The target is a C1q domain-containing protein from Helicoidea, a group of land snails. Its binding site here is made largely of loops and neighboring strands, and the binder is a 65-residue minibinder with two helices.

Target sequence: MLLTAVISLGLLSLVHGQCALKTVAFTAALSHSQTVDNNQVVVYDNTITNHGLGYDNKTGIFTAPAEGFFLFHLHLLKTKNQEAWLELFHNDDLIVSAYAQNSTQFDAAGNSVILWVMAGDRVDIRAHRLSGLFGKPDELYTTFSGHYVGAKS

Starting binder sequence: MSEETIMLAQNLARMYGGIMLRILKKAKKSGDYSKEAREKYGKELEEAQSEFARRLKELLEAAAQ

Co-folded model of the target and the binder:
């Protein structure tokens, strides 16, 4: 406890004086199909890339390791006989949506956004209402990704 | 420690520092100082600190291999 606090304070001092992010980038996908209910976070469990450790595949949440502009993408392939309505949230604010209507066929939707975020800010994908998302371990259809673009000048 | 390990530790510190700062701002903005509110925000802070400590330990153990 005390040792952890001392190490944390020492690391914060180093961050203030010497930090320069070279790469923060993640790509995650669904390894299996799943149904996601109203206001649930989509947990993309298959981590393809997680440079900088901002994405957590246990929670589905990206936590920004630095302040700056980030580009985010979401893509979905909906399961047959269901709709998919996904929303990208920055903290508690809805930013962009992707929607594929209920039909007997697979269908795809997606969106992208550039956001200015603060360190510790949360970005995640939530279902607006019951959504059927297709996934396979070796075919990456339903994905969430993002990367650092740059700082404000 | 390697430069990469240092950078990842700095990332974790900024992430969890930002999380904890946001909890404190939310508590202040709420104006609710009831026992229930203090316990709620206190638990959120403890959870953030515990998760930071856990992830930092994992990073340092991986780097020692």

At the start, the binder's first helix lies across target Gly52, Leu53, Thr63 and Pro65, reaching to Gly120 and Asp121. Its second helix passes near target Asp56 and Lys58. All structures and effects on binding described here are computed estimates that have not been tested experimentally. Each round is compared with the working design, the best one up to that point.

## Round 1: Met15Arg

Problem: What does Met15Arg do by placing a positive charge midway along the first helix?

Solution: It is expected to hurt badly. Binder Met15 rests against target Thr63 and Pro65, whereas the arginine variant has no reliable placement on the target. Burying a charge on this uncharged patch is probably costly. Met15 stays.

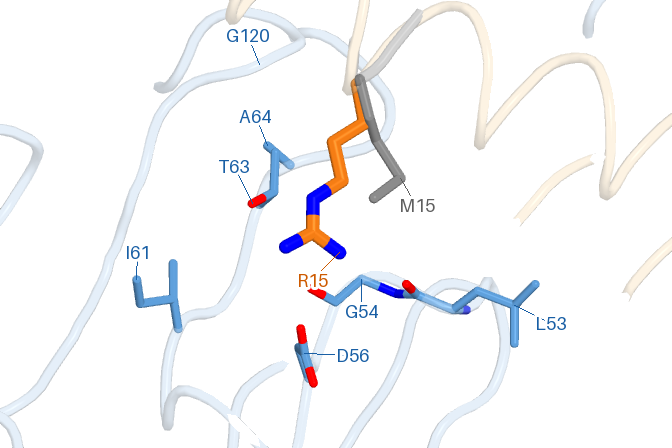
Met15Arg is overlaid on the earlier pose, with the old side chain gray, the new one orange, and target residues including Leu53, Asp56 and Thr63 blue. These views use one predicted model apiece and draw its polar contacts as dashes; the discussion ignores those that don't recur across predictions.

## Round 2: Leu56Trp

Problem: How does the second helix respond to the bulkier side chain of Leu56Trp?

Solution: The change is computed to be highly unfavorable and is dropped. Binder Leu56 has no lasting contact with the target, yet tryptophan leaves the docking uncertain. The contacts do not explain this, though the large ring might disturb the binder's own packing.

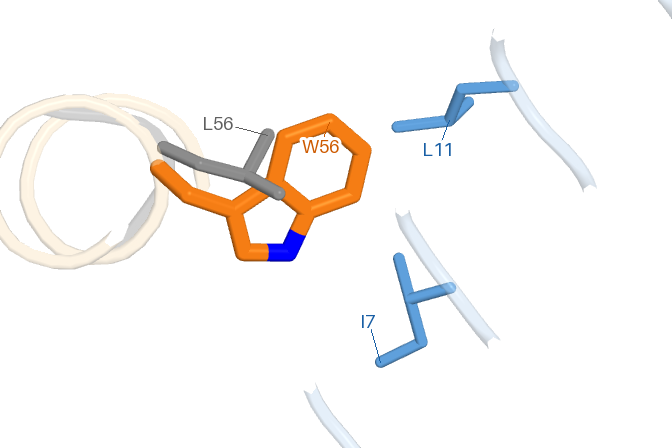
Leu56Trp is overlaid on the earlier pose, with target Ile7 and Leu11.

## Round 3: Met15Phe

Problem: Met15Phe keeps the side chain hydrophobic but makes it aromatic. What follows?

Solution: The modelled interaction gets much weaker. Methionine's fit against target Thr63 and Pro65 gives way to an ill-defined complex. Hydrophobicity alone seems insufficient, perhaps because a rigid ring cannot follow the surface as a flexible chain can. Met15 is retained.

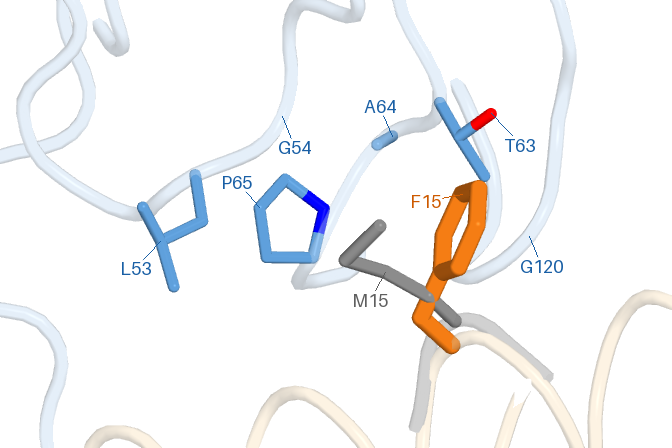
Met15Phe is overlaid on the earlier pose beside target Leu53, Thr63 and Pro65.

## Round 4: Gln10Lys

Problem: What comes of Gln10Lys, which trades a neutral amide on the first helix for a positive charge?

Solution: It is expected to help, and Lys10 joins the working design. Neither side chain holds a steady contact with the target, so the benefit appears indirect. The binder shifts, bringing its Arg14 against target Pro65 and separating its Arg54 from target Lys58. Relief of that repulsion between positive charges may contribute.

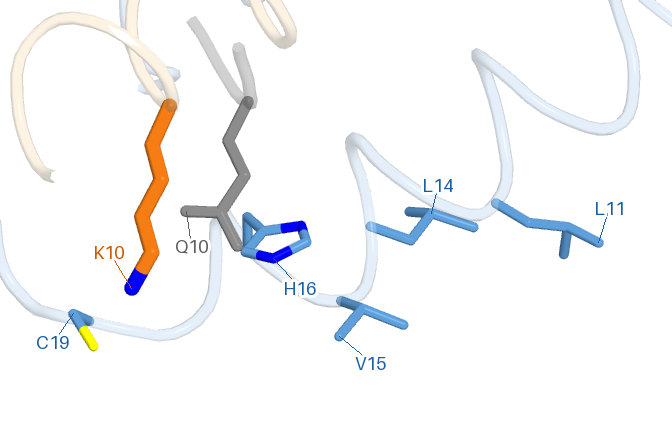
Gln10Lys is shown with target Leu14, Val15, His16 and Cys19.

## Round 5: Leu8Ile

Problem: Leu8Ile moves a side-chain branch on the first helix closer to the backbone. Does that matter?

Solution: It is computed to be strongly unfavorable, so Leu8 remains. The binder's leucine lies against target Gly52 and Leu53, but with isoleucine no dependable arrangement emerges. Since the two are equal in size, shape is the likely issue.

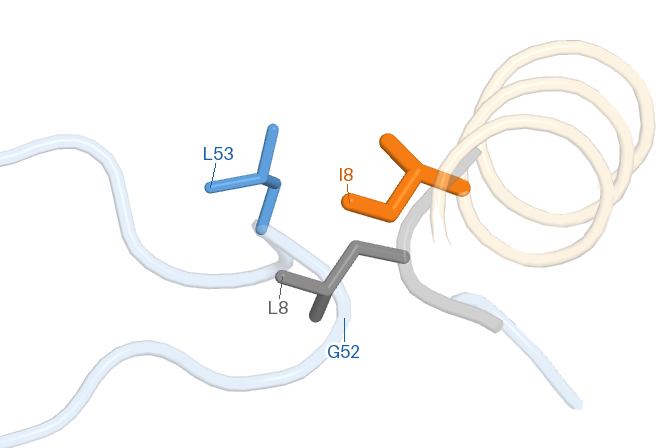
Leu8Ile appears beside target Gly52 and Leu53.

## Round 6: Arg22Met

Problem: How does the design fare when Arg22Met puts an uncharged chain late in the first helix?

Solution: Predicted binding weakens sharply, and Arg22 is kept. This arginine touches target Asn91, hydrogen-bonds to the Gly120 backbone and forms a salt bridge with Asp121. Methionine can supply neither polar interaction, which may be why the variant finds no clear docking position.

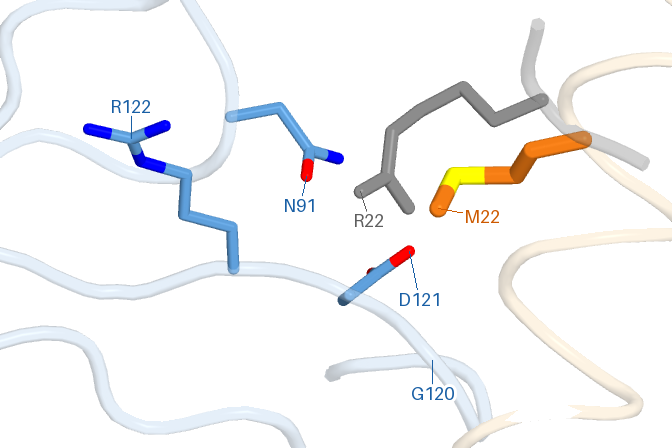
Arg22Met is shown with target Asn91, Gly120, Asp121 and Arg122.

## Round 7: Leu8Val and Leu45Glu

Problem: What happens when Leu8Val shortens a side chain on the first helix and Leu45Glu adds a charge to the second?

Solution: The pair is expected to hurt greatly and is discarded. Binder Leu8 normally meets target Gly52 and Leu53, while binder Leu45 has no stable target partner. The variant cannot be placed reliably. Valine may fall short of the loop, or glutamate may unsettle the binder's fold, but their effects cannot be separated.

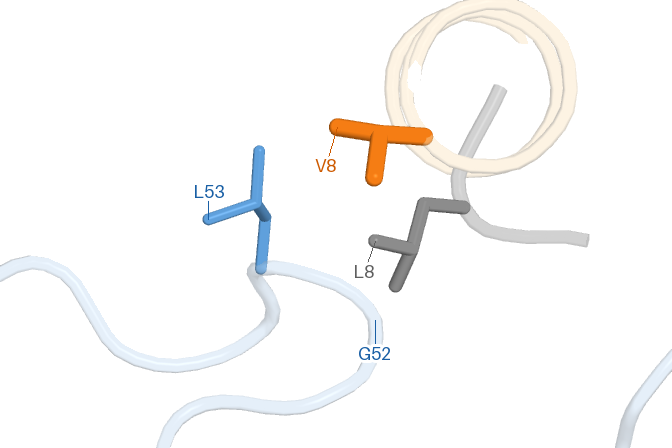
Leu8Val appears next to target Gly52 and Leu53.

## Round 8: Ile19Ala

Problem: Ile19Ala trims a side chain on the first helix to a methyl group. Which way does the prediction move?

Solution: The modelled interaction gets stronger, and Ala19 is carried forward. Isoleucine sits against target Thr63 and Gly120, whereas alanine only grazes Gly120. As the binder repositions, its Met15 reaches target Leu53, its Arg22 hydrogen-bonds to target Asn91, and its Lys26 forms a salt bridge with target Asp92. Removing bulk apparently lets the rest of the helix seat better.

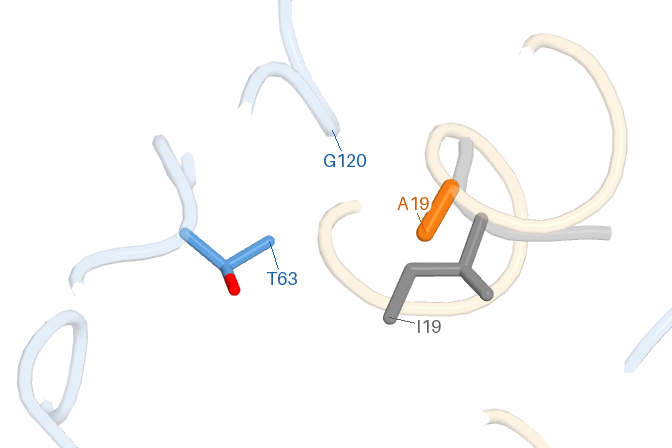
Ile19Ala is shown with target Thr63 and Gly120.

## Round 9: Met15Thr

Problem: With Ala19 in place on the binder, what is the effect of the shorter, more polar side chain of Met15Thr?

Solution: It is computed to be very unfavorable and is set aside. Binder Met15 now spans target Leu53, Gly54, Thr63 and Pro65. Threonine, probably too short to cover that patch, yields no trustworthy model of the complex.

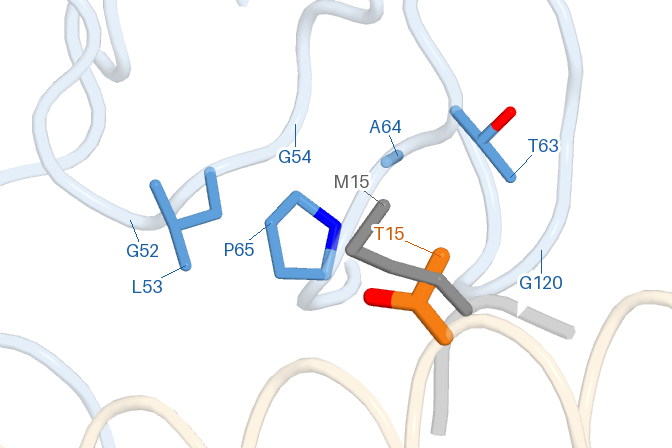
Met15Thr is shown among target Leu53, Gly54, Thr63 and Pro65.

## Round 10: Leu21Ile

Problem: What does Leu21Ile do by swapping isomers late in the first helix?

Solution: Predicted binding is essentially unchanged, and the working design keeps Leu21. Leucine touches target Leu11, while isoleucine makes no persistent contact, suggesting that this interaction contributes little.

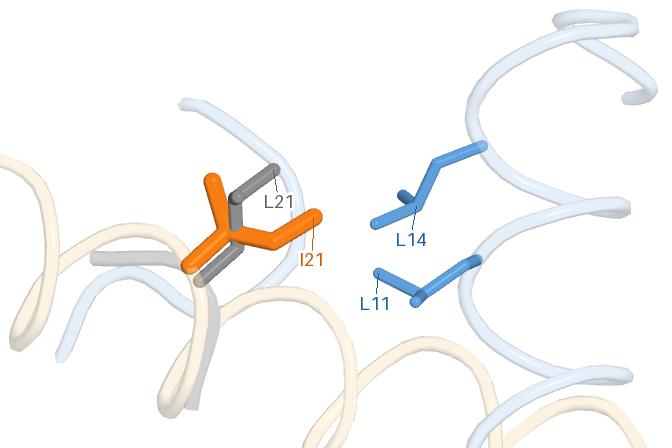
Leu21Ile appears with target Leu11 and Leu14.

## Round 11: Leu8Phe and Phe52Val

Problem: Leu8Phe adds a ring to the first helix while Phe52Val removes one from the second. What is the net result?

Solution: The modelled interaction becomes far weaker, and neither change is adopted. Beforehand, binder Leu8 contacts target Gly52 and Leu53, and binder Phe52 contacts target Val6. Afterward, the binder's position is unresolved. Crowding at the loop, lost hydrophobic packing, or both could be responsible.

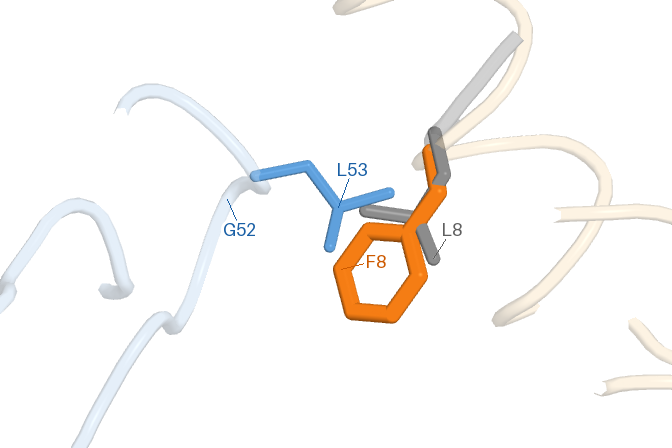
Leu8Phe is shown beside target Gly52 and Leu53.

## Round 12: Asn11Arg and Arg55Lys

Problem: How do Asn11Arg and Arg55Lys, one polar exchange on each helix, play out together?

Solution: They are expected to hurt severely and are left behind. Binder Asn11 hydrogen-bonds to the backbone of target Gly52 and touches Pro65. Binder Arg55 bonds to the backbone of target Leu53 and Tyr55 and leans on Asp56. The variant lacks a convincing fit, plausibly because such bonds require particular lengths and geometries, though neither change is tested alone.

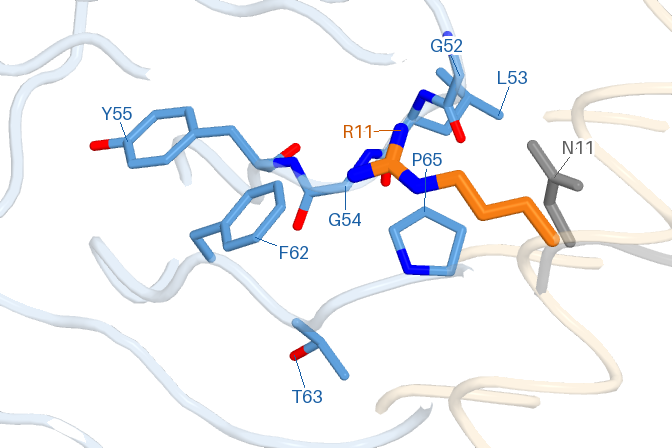
Asn11Arg is overlaid on the earlier pose near target Gly52, Leu53, Tyr55 and Pro65.

## Round 13: Leu12Glu

Problem: What follows when Leu12Glu makes a hydrophobic position on the first helix acidic?

Solution: The computed effect is heavily unfavorable, so Leu12 stays. This binder leucine only brushes target Leu53, yet glutamate leaves no well-defined complex. So light a contact hardly explains the loss, although a charge beside the hydrophobic patch may be poorly tolerated.

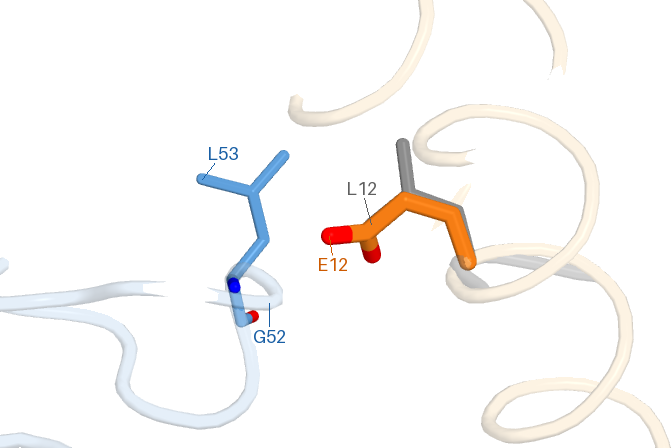
Leu12Glu is overlaid on the earlier pose beside target Gly52 and Leu53.

## Round 14: Met7Leu and Ala13Val

Problem: Met7Leu and Ala13Val put branched hydrophobic side chains on the first helix. How does the pair fare?

Solution: It is computed to be favorable, and both changes enter the working design. Binder Met7 only skims target Leu21, whereas leucine nestles against both Ala20 and Leu21. Binder Ala13 scarcely reaches target Gly10, whereas valine rests on target Leu9. Binder Leu8 also gains contact with target Leu21. Fuller hydrophobic packing is the likely reason, with the credit belonging to the pair.

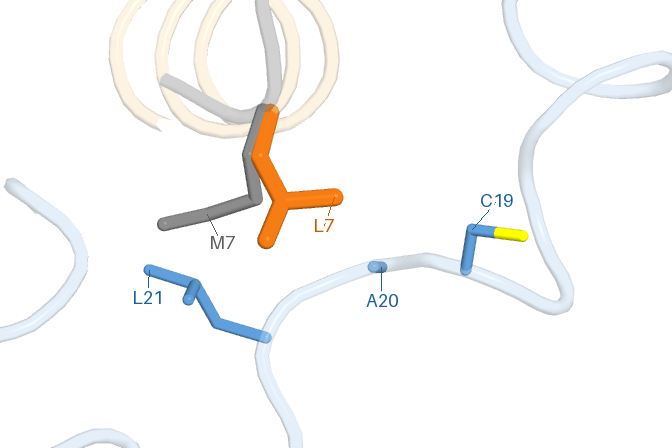
Met7Leu is shown with target Cys19, Ala20 and Leu21.

## Round 15: Arg22Ile

Problem: What does Arg22Ile do by replacing a long, charged side chain with a compact hydrophobic one?

Solution: The modelled interaction weakens greatly, and Arg22 remains. At this stage the arginine hydrogen-bonds to target Asn91 and the Gly120 backbone. Isoleucine lies against target Gly120 and Asp121 but cannot make those bonds. The salt bridge from binder Lys26 to target Asp92 also disappears, and added packing of binder Arg14 against target Pro65 apparently cannot compensate.

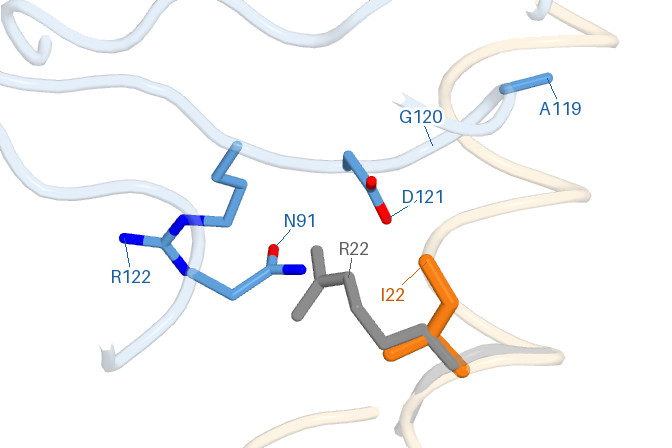
Arg22Ile appears with target Asn91, Gly120 and Asp121.

## Round 16: Met15Ser

Problem: What results when Met15Ser introduces a small side chain bearing a hydroxyl?

Solution: It is expected to hurt a great deal and is not kept. Methionine covers target Leu53, Gly54, Thr63 and Pro65, while serine touches Thr63 and hydrogen-bonds to the Ala64 backbone. The binder also shifts, parting its Leu8 from target Leu21 and its Leu12 from target Leu53. The new bond seems a poor trade for that packing.

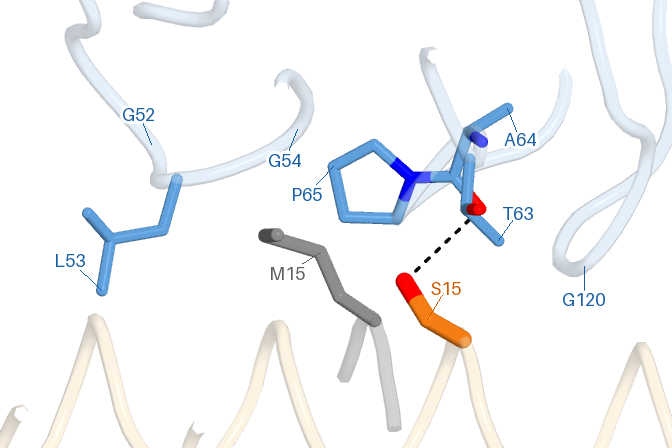
Met15Ser is shown with target Leu53, Thr63, Ala64 and Pro65.

## What the predictions favor

The best design carries Met7Leu, Gln10Lys, Ala13Val and Ile19Ala. It is predicted to bind far better than the starting design, and its interface is modelled with confidence.

Final binder sequence: MSEETILLAKNLVRMYGGAMLRILKKAKKSGDYSKEAREKYGKELEEAQSEFARRLKELLEAAAQ

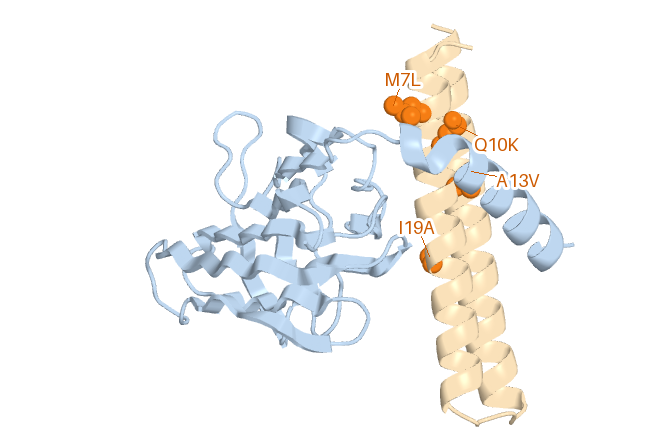
The whole final complex shows the target in pale blue and the binder in pale orange, with side chains that differ from the start as orange spheres.

The predictions favor a closely fitted hydrophobic center. Binder position 15 suits a long, flexible methionine spanning target Leu53, Gly54, Thr63 and Pro65, and position 8 suits leucine against target Gly52 and Leu53. Binder Leu12 borders this patch, the Leu7 and Val13 pair extends the packing, and a small residue at position 19 appears to let the helix settle.

Around that center, the favored design uses polar side chains to reach the target's exposed backbone. The evidence is clearest for binder Arg22, while Asn11 and Arg55 are supported only jointly. Binder Lys26 and Arg54 form salt bridges with target Asp92 and Asp56, respectively, and binder Lys10 seems to help indirectly.

On the binder, the models argue against charged, aromatic or short polar residues at position 15, branching near the backbone at 8, an acid at 12, hydrophobic replacements at 22 and tryptophan at 56.